# Mutating a minibinder against a bacterial thermonuclease family protein

Our target is a thermonuclease family protein from bacteria.

Target sequence: MQILSTFGTPLALCNDKKITRRQAMAEFRVNNIVDGDTFDVSIEWKWHGKTGLRVRPTGYDAPELNTHEGQIAKNVLQRLLLGKTVDLGKAYRIDRGRLVCDVYFNGKYLADYFPKYQ

Starting binder sequence: NEADALLEYFGIDPERYRRARREGREREFLREYRRNVREKARAFRRHMREDDVPEELLEMGEEAYREAGLDPEEFRRLFREALRE

Here is the predicted structure of the unmutated complex.
């Protein structure tokens, strides 16, 4: 079975062992940072018939926004991503309107920028 | 402010640095911050090797250092040295 969609989050990617991470991803511009591990994109993602603008990257958990460390995490994510393009990879679920999915920036897994929060 | 948050993320307390400069203790503070940068880099080492460090991370740290009046090339050297340890 092959990947059929070009307008949203990829549904299933692996149909042989030659598939690279780049084949599975859709590019989205980040236009708002909600907190250290949540951001909004400018064009709706689509996944299993649902749509939205908010994304929750996998691989790390930022401190709560009402703490000093949480404010640092938000500012770091904002400096890194605001106005930039990310690639959304495999999605796992929608949680409170947020697409929980793998996120890559310049080909690197976003969580790798935040090892302290892994 | 965003620059101060970036400095803190990379191991520099911006208020302590500004105070050390006003009091003429900049050299003492710079020795302490170098230790803190190495400790931060070691946290990254547990998750990646020197060759796997995202360039954008290094650039973010360099920018924060430059905005604070610190040497961005020193940040890059120290961070990479600690990843080798």
């Amino acid at each position: 079975m092959q990947i059929l969609s070009t307008f949203g989050t990829p549904l299933a990617l692996c149909n042989d062992k030659k598939i690279t991470r780049r084949q599975a991803m859709a590019e989205f511009r980040v236009n708002n940072i909600v907190d250290g591990d949540t951001f909004d994109v400018s064009i709706e993602w689509k996944w299993h018939g649902k749509t939205g603008l908010r994304v929750r990257p996998t691989g790390y958990d930022a401190p709560e926004l009402n703490t000093h460390e949480g404010q640092i995490a938000k500012n770091v994510l904002q400096r890194l991503l605001l106005g930039k393009t990310v690639d959304l990879g495999k999605a796992y679920r929608i949680d409170r309107g947020r697409l929980v999915c793998d996120v890559y920036f310049n080909g690197k897994y976003l969580a790798d920028y935040f090892p302290k929060y892994q | 402010n965003e620059a101060d948050a970036l400095l803190e993320y990379f191991g520099i307390d911006p208020e302590r640095y500004r105070r050390a400069r006003r009091e003429g203790r900049e050299r003492e503070f710079l020795r302490e911050y170098r230790r803190n940068v190495r400790e931060k880099a070691r946290a990254f080492r547990r998750h990646m090797r020197e060759d796997d460090v995202p360039e954008e991370l290094l650039e973010m740290g360099e920018e924060a250092y430059r905005e604070a009046g610190l040497d961005p090339e020193e940040f890059r050297r120290l961070f990479r040295e600690a990843l080798r340890e």

Every structure and binding effect we discuss is a computed prediction, with no measurement behind it.

## Helices 3 and 4

We begin with A43L+M48L+E63W. In the binder, A43 grazes target P115, M48 sits in a loop against target D112, and E63 forms a salt bridge with target R79. The modelled interface improves, and this variant becomes the parent, the design we build on and compare against.

L43 now reaches target P115 and K116, L48 only brushes D112, and W63 lies against R79. Added nonpolar contact may outweigh the lost salt bridge, but we can't credit any one mutation.

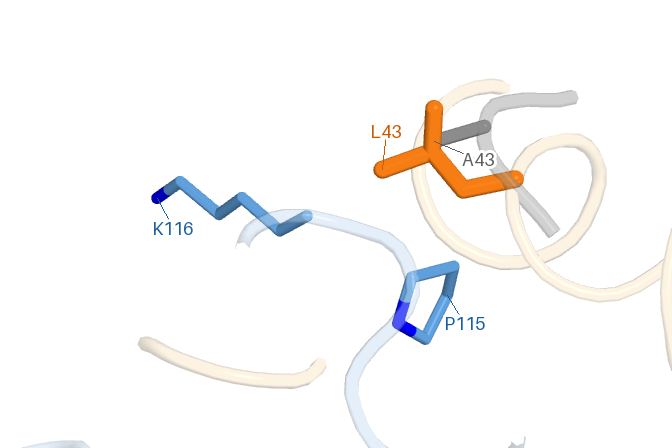
A43L beside target P115 and K116, with the old side chain gray, the new one orange and target residues blue. Here and below, any dashes link polar atoms that lie close in one sampled model; the description keeps to bonds found in a majority of the models.

Next comes F44Y+W63A+R76Q. Binder F44 rests on target Y113 and P115, W63 meets target R79, and R76, on helix 5, has no lasting partner. The variant is a far poorer predicted binder, with no reliable placement on the target. Burying a hydroxyl or removing the tryptophan could be costly. We keep the parent.

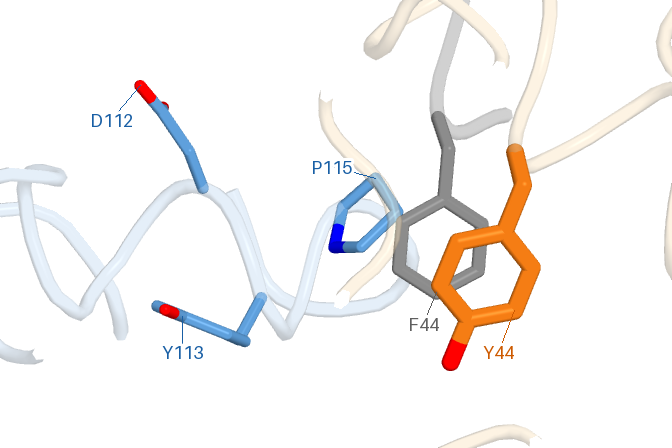
F44Y with target D112, Y113 and P115.

## Helix 1 and its neighbours at the interface

Now take L6F alone. This leucine on binder helix 1 touches V76 and R79 on a target helix. The modelled interaction gets much weaker.

F6 keeps both partners and adds target N75. Elsewhere, binder L48 and D52 gain contacts, while Y9, L43 and E56 lose target Y117, K116 and F105, respectively. Perhaps the larger ring shifts how the whole binder sits.

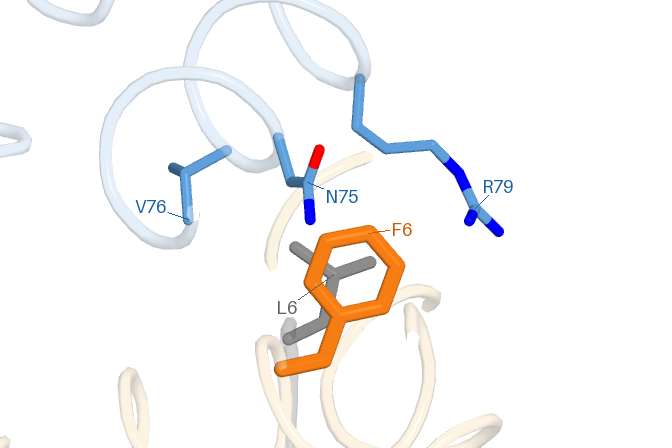
L6F with target N75, V76 and R79.

In E8M+H47R, we change two polar residues. Binder E8 hydrogen-bonds to target H68 and touches I72; binder H47, on helix 3, touches target P115 and hydrogen-bonds to Q118. The modelled interface deteriorates.

M8 keeps both neighbours without the hydrogen bond. R47 leaves P115, retains the Q118 bond and forms a salt bridge with target D112, while binder Y9 loses target Y117. Apparently the new bridge doesn't repay the losses.

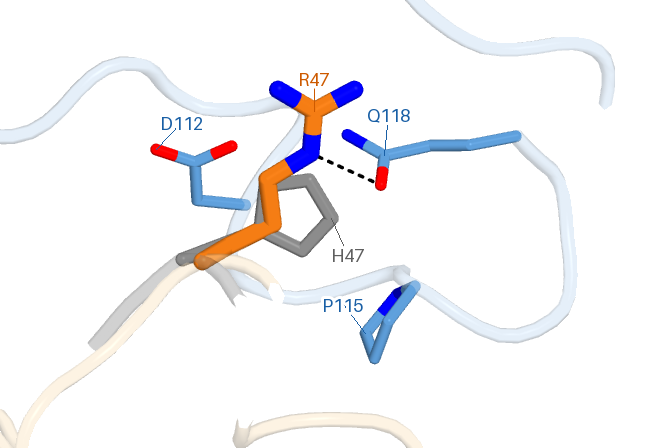
H47R with target D112, P115 and Q118.

What about A5R+F44L? Binder A5 nestles against target I72 and N75, and F44 against target Y113 and P115. This one is expected to be a much weaker binder, and its position on the target is uncertain. Arginine may crowd the alanine's site, or leucine may cover less surface than the ring did.

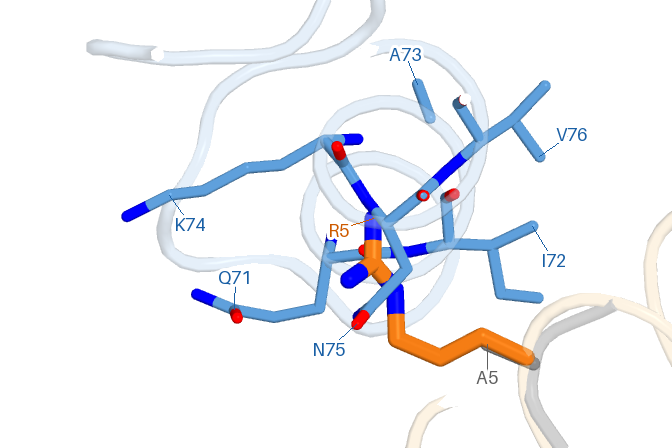
A5R overlaid on the parent's pose, near target I72, N75 and V76.

## Around target V76 and Y113

M60F changes a methionine on binder helix 4 that lies across target V76, R79 and L80. The modelled interface deteriorates sharply, leaving no trustworthy arrangement to inspect. Both side chains are hydrophobic, so shape is the likely issue: methionine can bend where a rigid ring cannot.

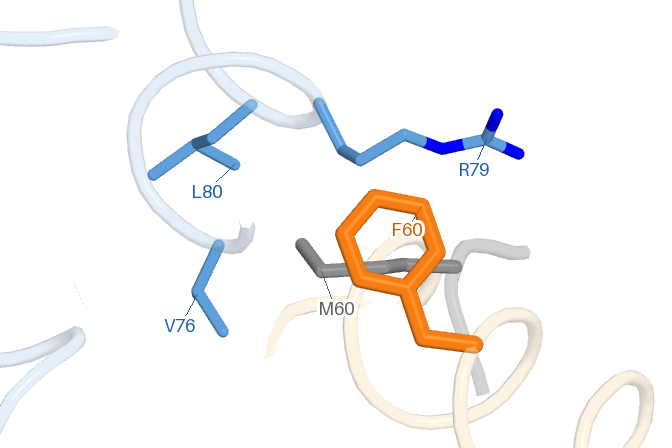
M60F with target V76, R79 and L80.

L6F+M60L approaches that patch from both sides. The two original residues share target V76 and R79, and M60 also reaches L80. We get a far poorer predicted binder, without a dependable bound structure. Since L6F was already damaging alone, we learn little about leucine at 60.

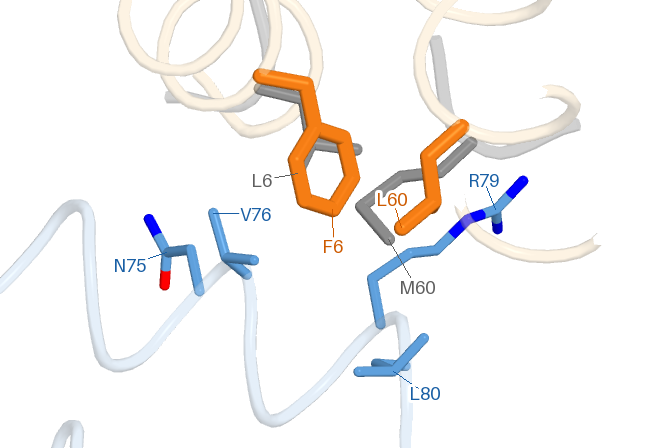
L6F+M60L with target N75, V76, R79 and L80.

With F44K, we replace only the binder ring that meets target Y113 and P115. The modelled interaction gets far weaker, and the binder's placement is unresolved. Lysine probably brings a charge into a nonpolar contact, where shedding its surrounding water is expensive.

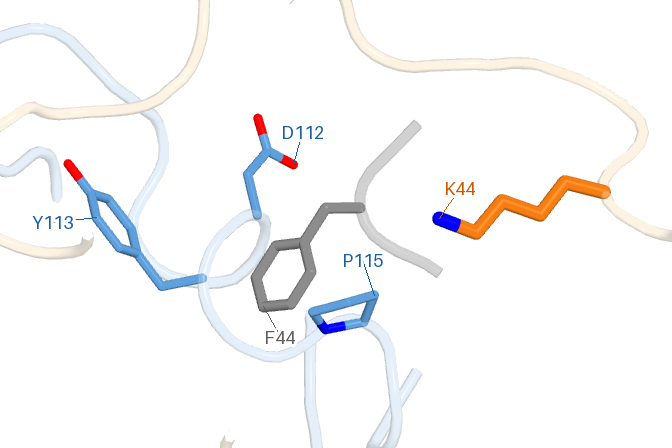
F44K overlaid on the parent's pose, near target D112, Y113 and P115.

Back on helix 1, consider L6N+Y9F. Binder L6 touches target V76 and R79. Binder Y9 touches target I72, V76 and Y117, and hydrogen-bonds to the backbone of Y113. The result is expected to be a far weaker binder, and we can't trust its contacts. Asparagine makes a hydrophobic position polar, and phenylalanine lacks tyrosine's hydroxyl; either could matter.

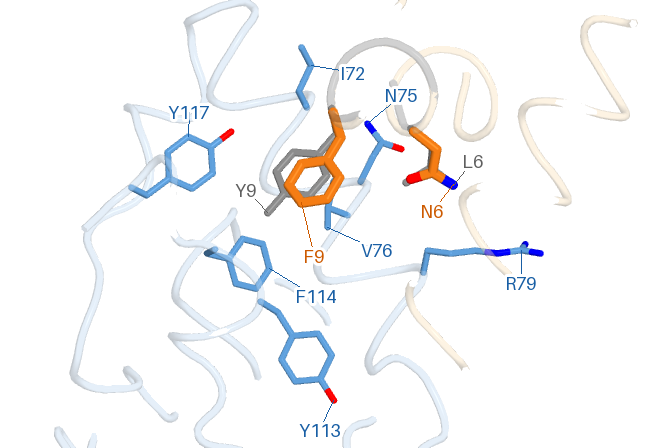
L6N+Y9F overlaid on the parent's pose, near target I72, V76, R79 and Y113.

Y9R+H47L replaces that same tyrosine, along with the binder histidine that meets target P115 and Q118. Here the modelled interface deteriorates severely, and no clear binding mode emerges. Arginine may be unable to copy the tyrosine's fit, and leucine's side chain cannot hydrogen-bond to Q118.

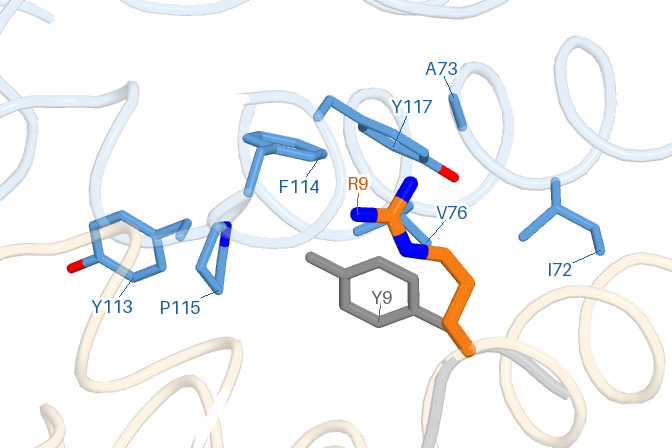
Y9R overlaid on the parent's pose, near target I72, V76, Y113 and Y117.

## The loops of target and binder

E56Q swaps an acid for its amide on binder helix 4. The glutamate touches F105 and hydrogen-bonds to N106 in a target loop. This is a much poorer predicted binder, with no convincing docked arrangement. Size hardly changes, which suggests that the charge, or having two oxygens to accept hydrogen bonds, matters.

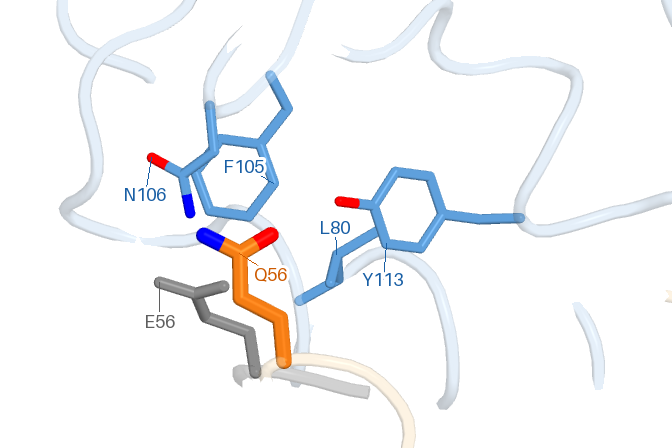
E56Q overlaid on the parent's pose, near target L80, F105, N106 and Y113.

I12L moves a side-chain branch in a binder loop, where isoleucine makes no consistent contact with the target. The modelled interaction gets stronger, so L12 joins the parent. Leucine has no regular target partner either, and the contacts don't explain the gain.

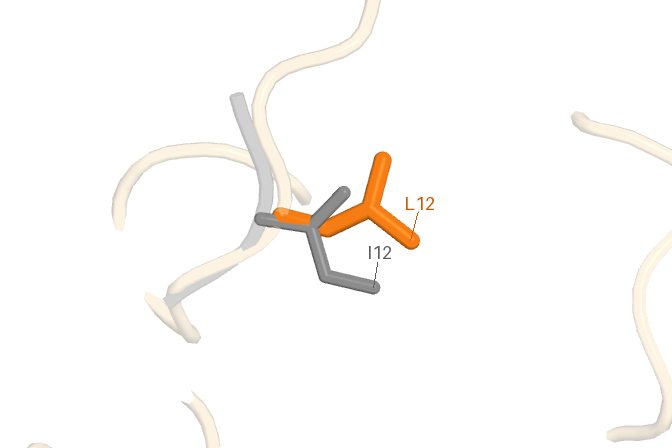
I12L, with no target residue close enough to draw.

Now we try L43F+L48F. Binder L43 touches target P115 and K116, while L48 has no persistent partner in this parent. The modelled interface improves greatly, and we carry both mutations forward.

F43 keeps the same neighbours, and F48 reaches target K108 and D112. Binder H47 stops leaning on target Q118, and binder L57 leaves target Y113. The rings plausibly cover more of the proline and the lysines' hydrocarbon stems, though we can't separate their contributions.

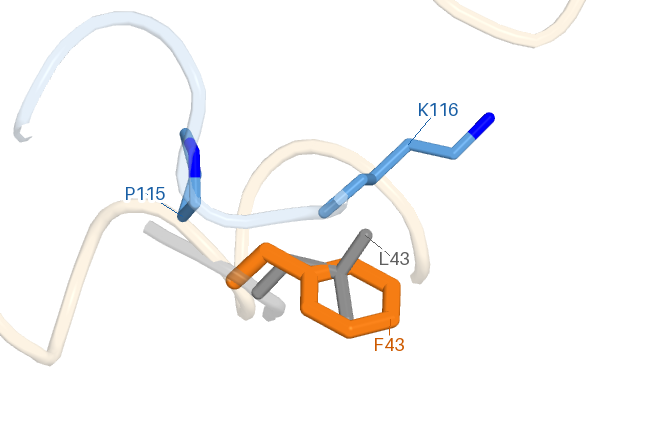
L43F with target P115 and K116.

E8G+R46H+H47N alters three hydrogen-bonding residues. Binder E8 bonds to target H68, R46 to the backbone of target P115, and H47 to target D112 and Q118. The variant is expected to be a weaker binder, so the parent stays.

N47 still bonds to Q118 and to D112, through its backbone. But G8 merely skims target I72, H46 has no stable partner, and binder Y9 loses target Y117. The missing bonds may be responsible, and glycine may also loosen helix 1.

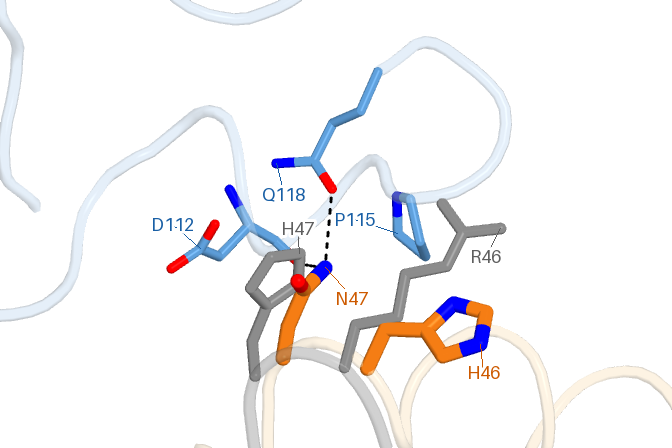
R46H+H47N with target D112, P115 and Q118.

## The target's helical face and adjoining loops

In L6I+M60Y, we revisit the binder pair sharing target V76 and R79, with M60 also touching L80. The modelled interaction gets much weaker, and the complex has no reliable geometry. A ring at 60 may fit badly, as M60F suggested, although isoleucine's branching near the backbone could contribute.

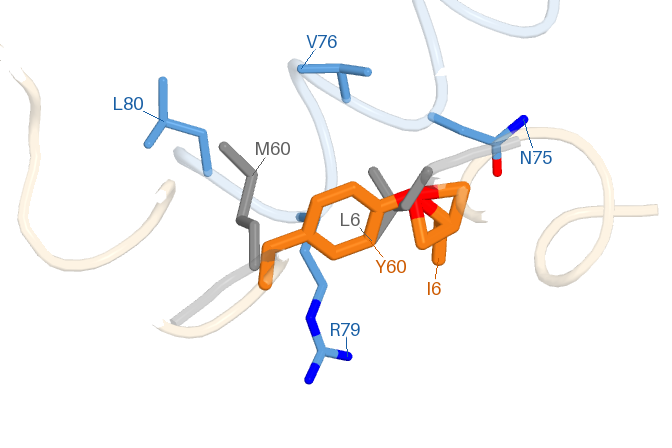
L6I+M60Y overlaid on the parent's pose, near target N75, V76, R79 and L80.

Then there is E56I. In this parent, binder E56 touches target L80, F105 and Y113, and hydrogen-bonds to N106 and Y113. The modelled interface deteriorates greatly.

I56 still touches L80 and F105 but makes neither bond. Binder Y9 loses target I72 and Y117, and binder P54 loses target K108, which gains a salt bridge to binder D52. Together with E56Q, this points to a need for the carboxylate.

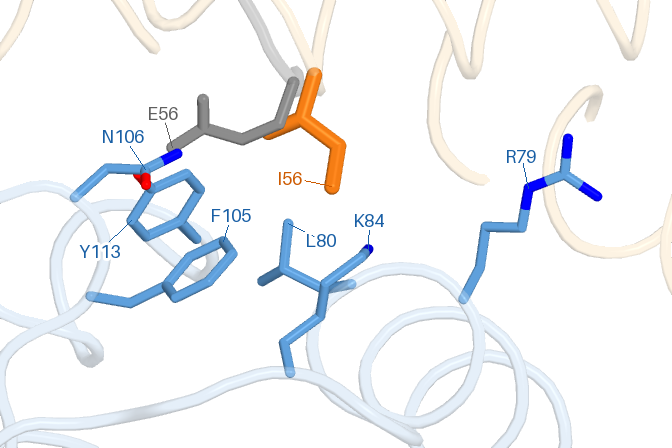
E56I with target L80, F105, N106 and Y113.

E8Q+P54Y changes the binder glutamate beside target H68 and I72, and a loop proline resting on target K108 and Y113. It is a far poorer predicted binder, whose contacts remain uncertain. Losing the charge could matter, as could trading a compact, loop-stiffening proline for a bulky tyrosine.

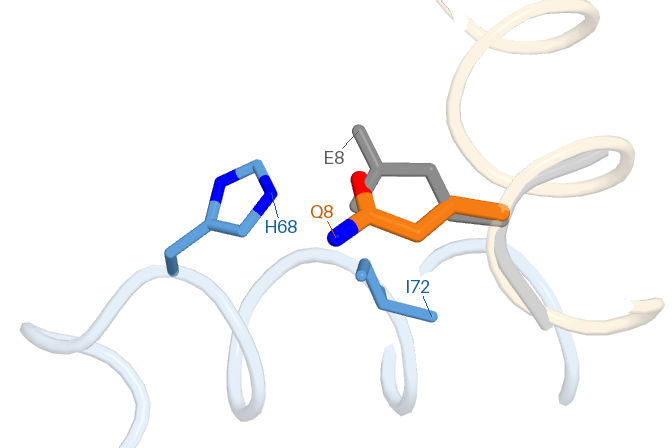
E8Q overlaid on the parent's pose, near target H68 and I72.

A5G+F44W shrinks the binder residue against target I72 and N75, and enlarges the one against target Y113 and P115. The modelled interaction gets far weaker.

G5 only grazes I72, and W44 keeps P115 but loses Y113. Binder E2 picks up target N75, but Y9 loses target Y117 and R46 loses its bond to the P115 backbone. Glycine may leave a gap, or tryptophan may push helix 3 out of position.

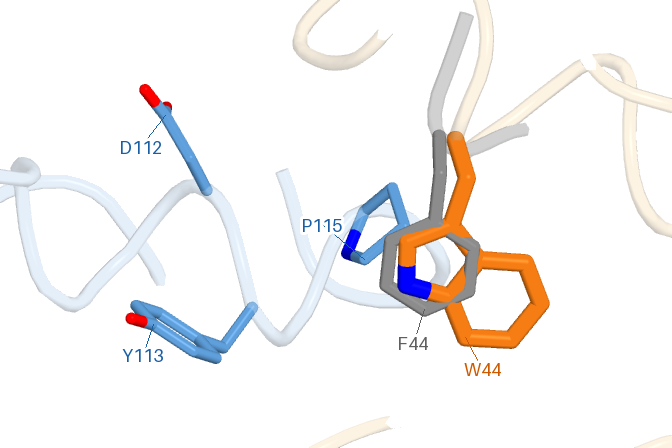
F44W with target D112, Y113 and P115.

## The whole interface

Our best design carries I12L+A43F+M48F+E63W. It is a far better predicted binder than the starting design, and its interface is modelled with confidence.

Final sequence: NEADALLEYFGLDPERYRRARREGREREFLREYRRNVREKARFFRRHFREDDVPEELLEMGEWAYREAGLDPEEFRRLFREALRE

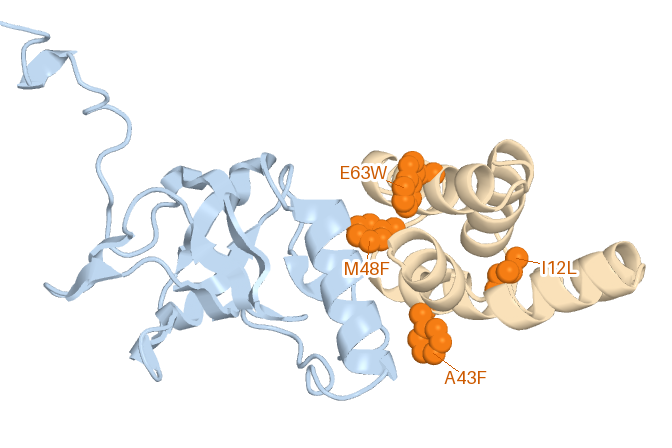
The final complex, with the target pale blue, the binder pale orange and side chains that differ from the start as orange spheres.

So what does this target want? Along its helix from I72 to L80, the predictions favor closely fitted binder side chains: small A5, aliphatic L6, flexible M60, and Y9 with its bond to the target's Y113 backbone. Against target Y113 and P115, they favor phenylalanine at 44.

Around that core, they favor aromatic surface: F43 by target P115 and K116, F48 by target K108 and D112, and W63 by target R79, though each arrived with other mutations. They also prefer leucine at 12, for reasons we can't see.

Among the binder's polar contacts, the clearest predicted preference is glutamate at 56, bonding to target N106 and Y113. Combined mutations suggest keeping E8, R46 and H47, as well as P54; the case for A5 and Y9 is similarly indirect. The predictions argue against phenylalanine at 6 or 60, lysine at 44, and giving up the charge at 56, even for a side chain of nearly the same shape.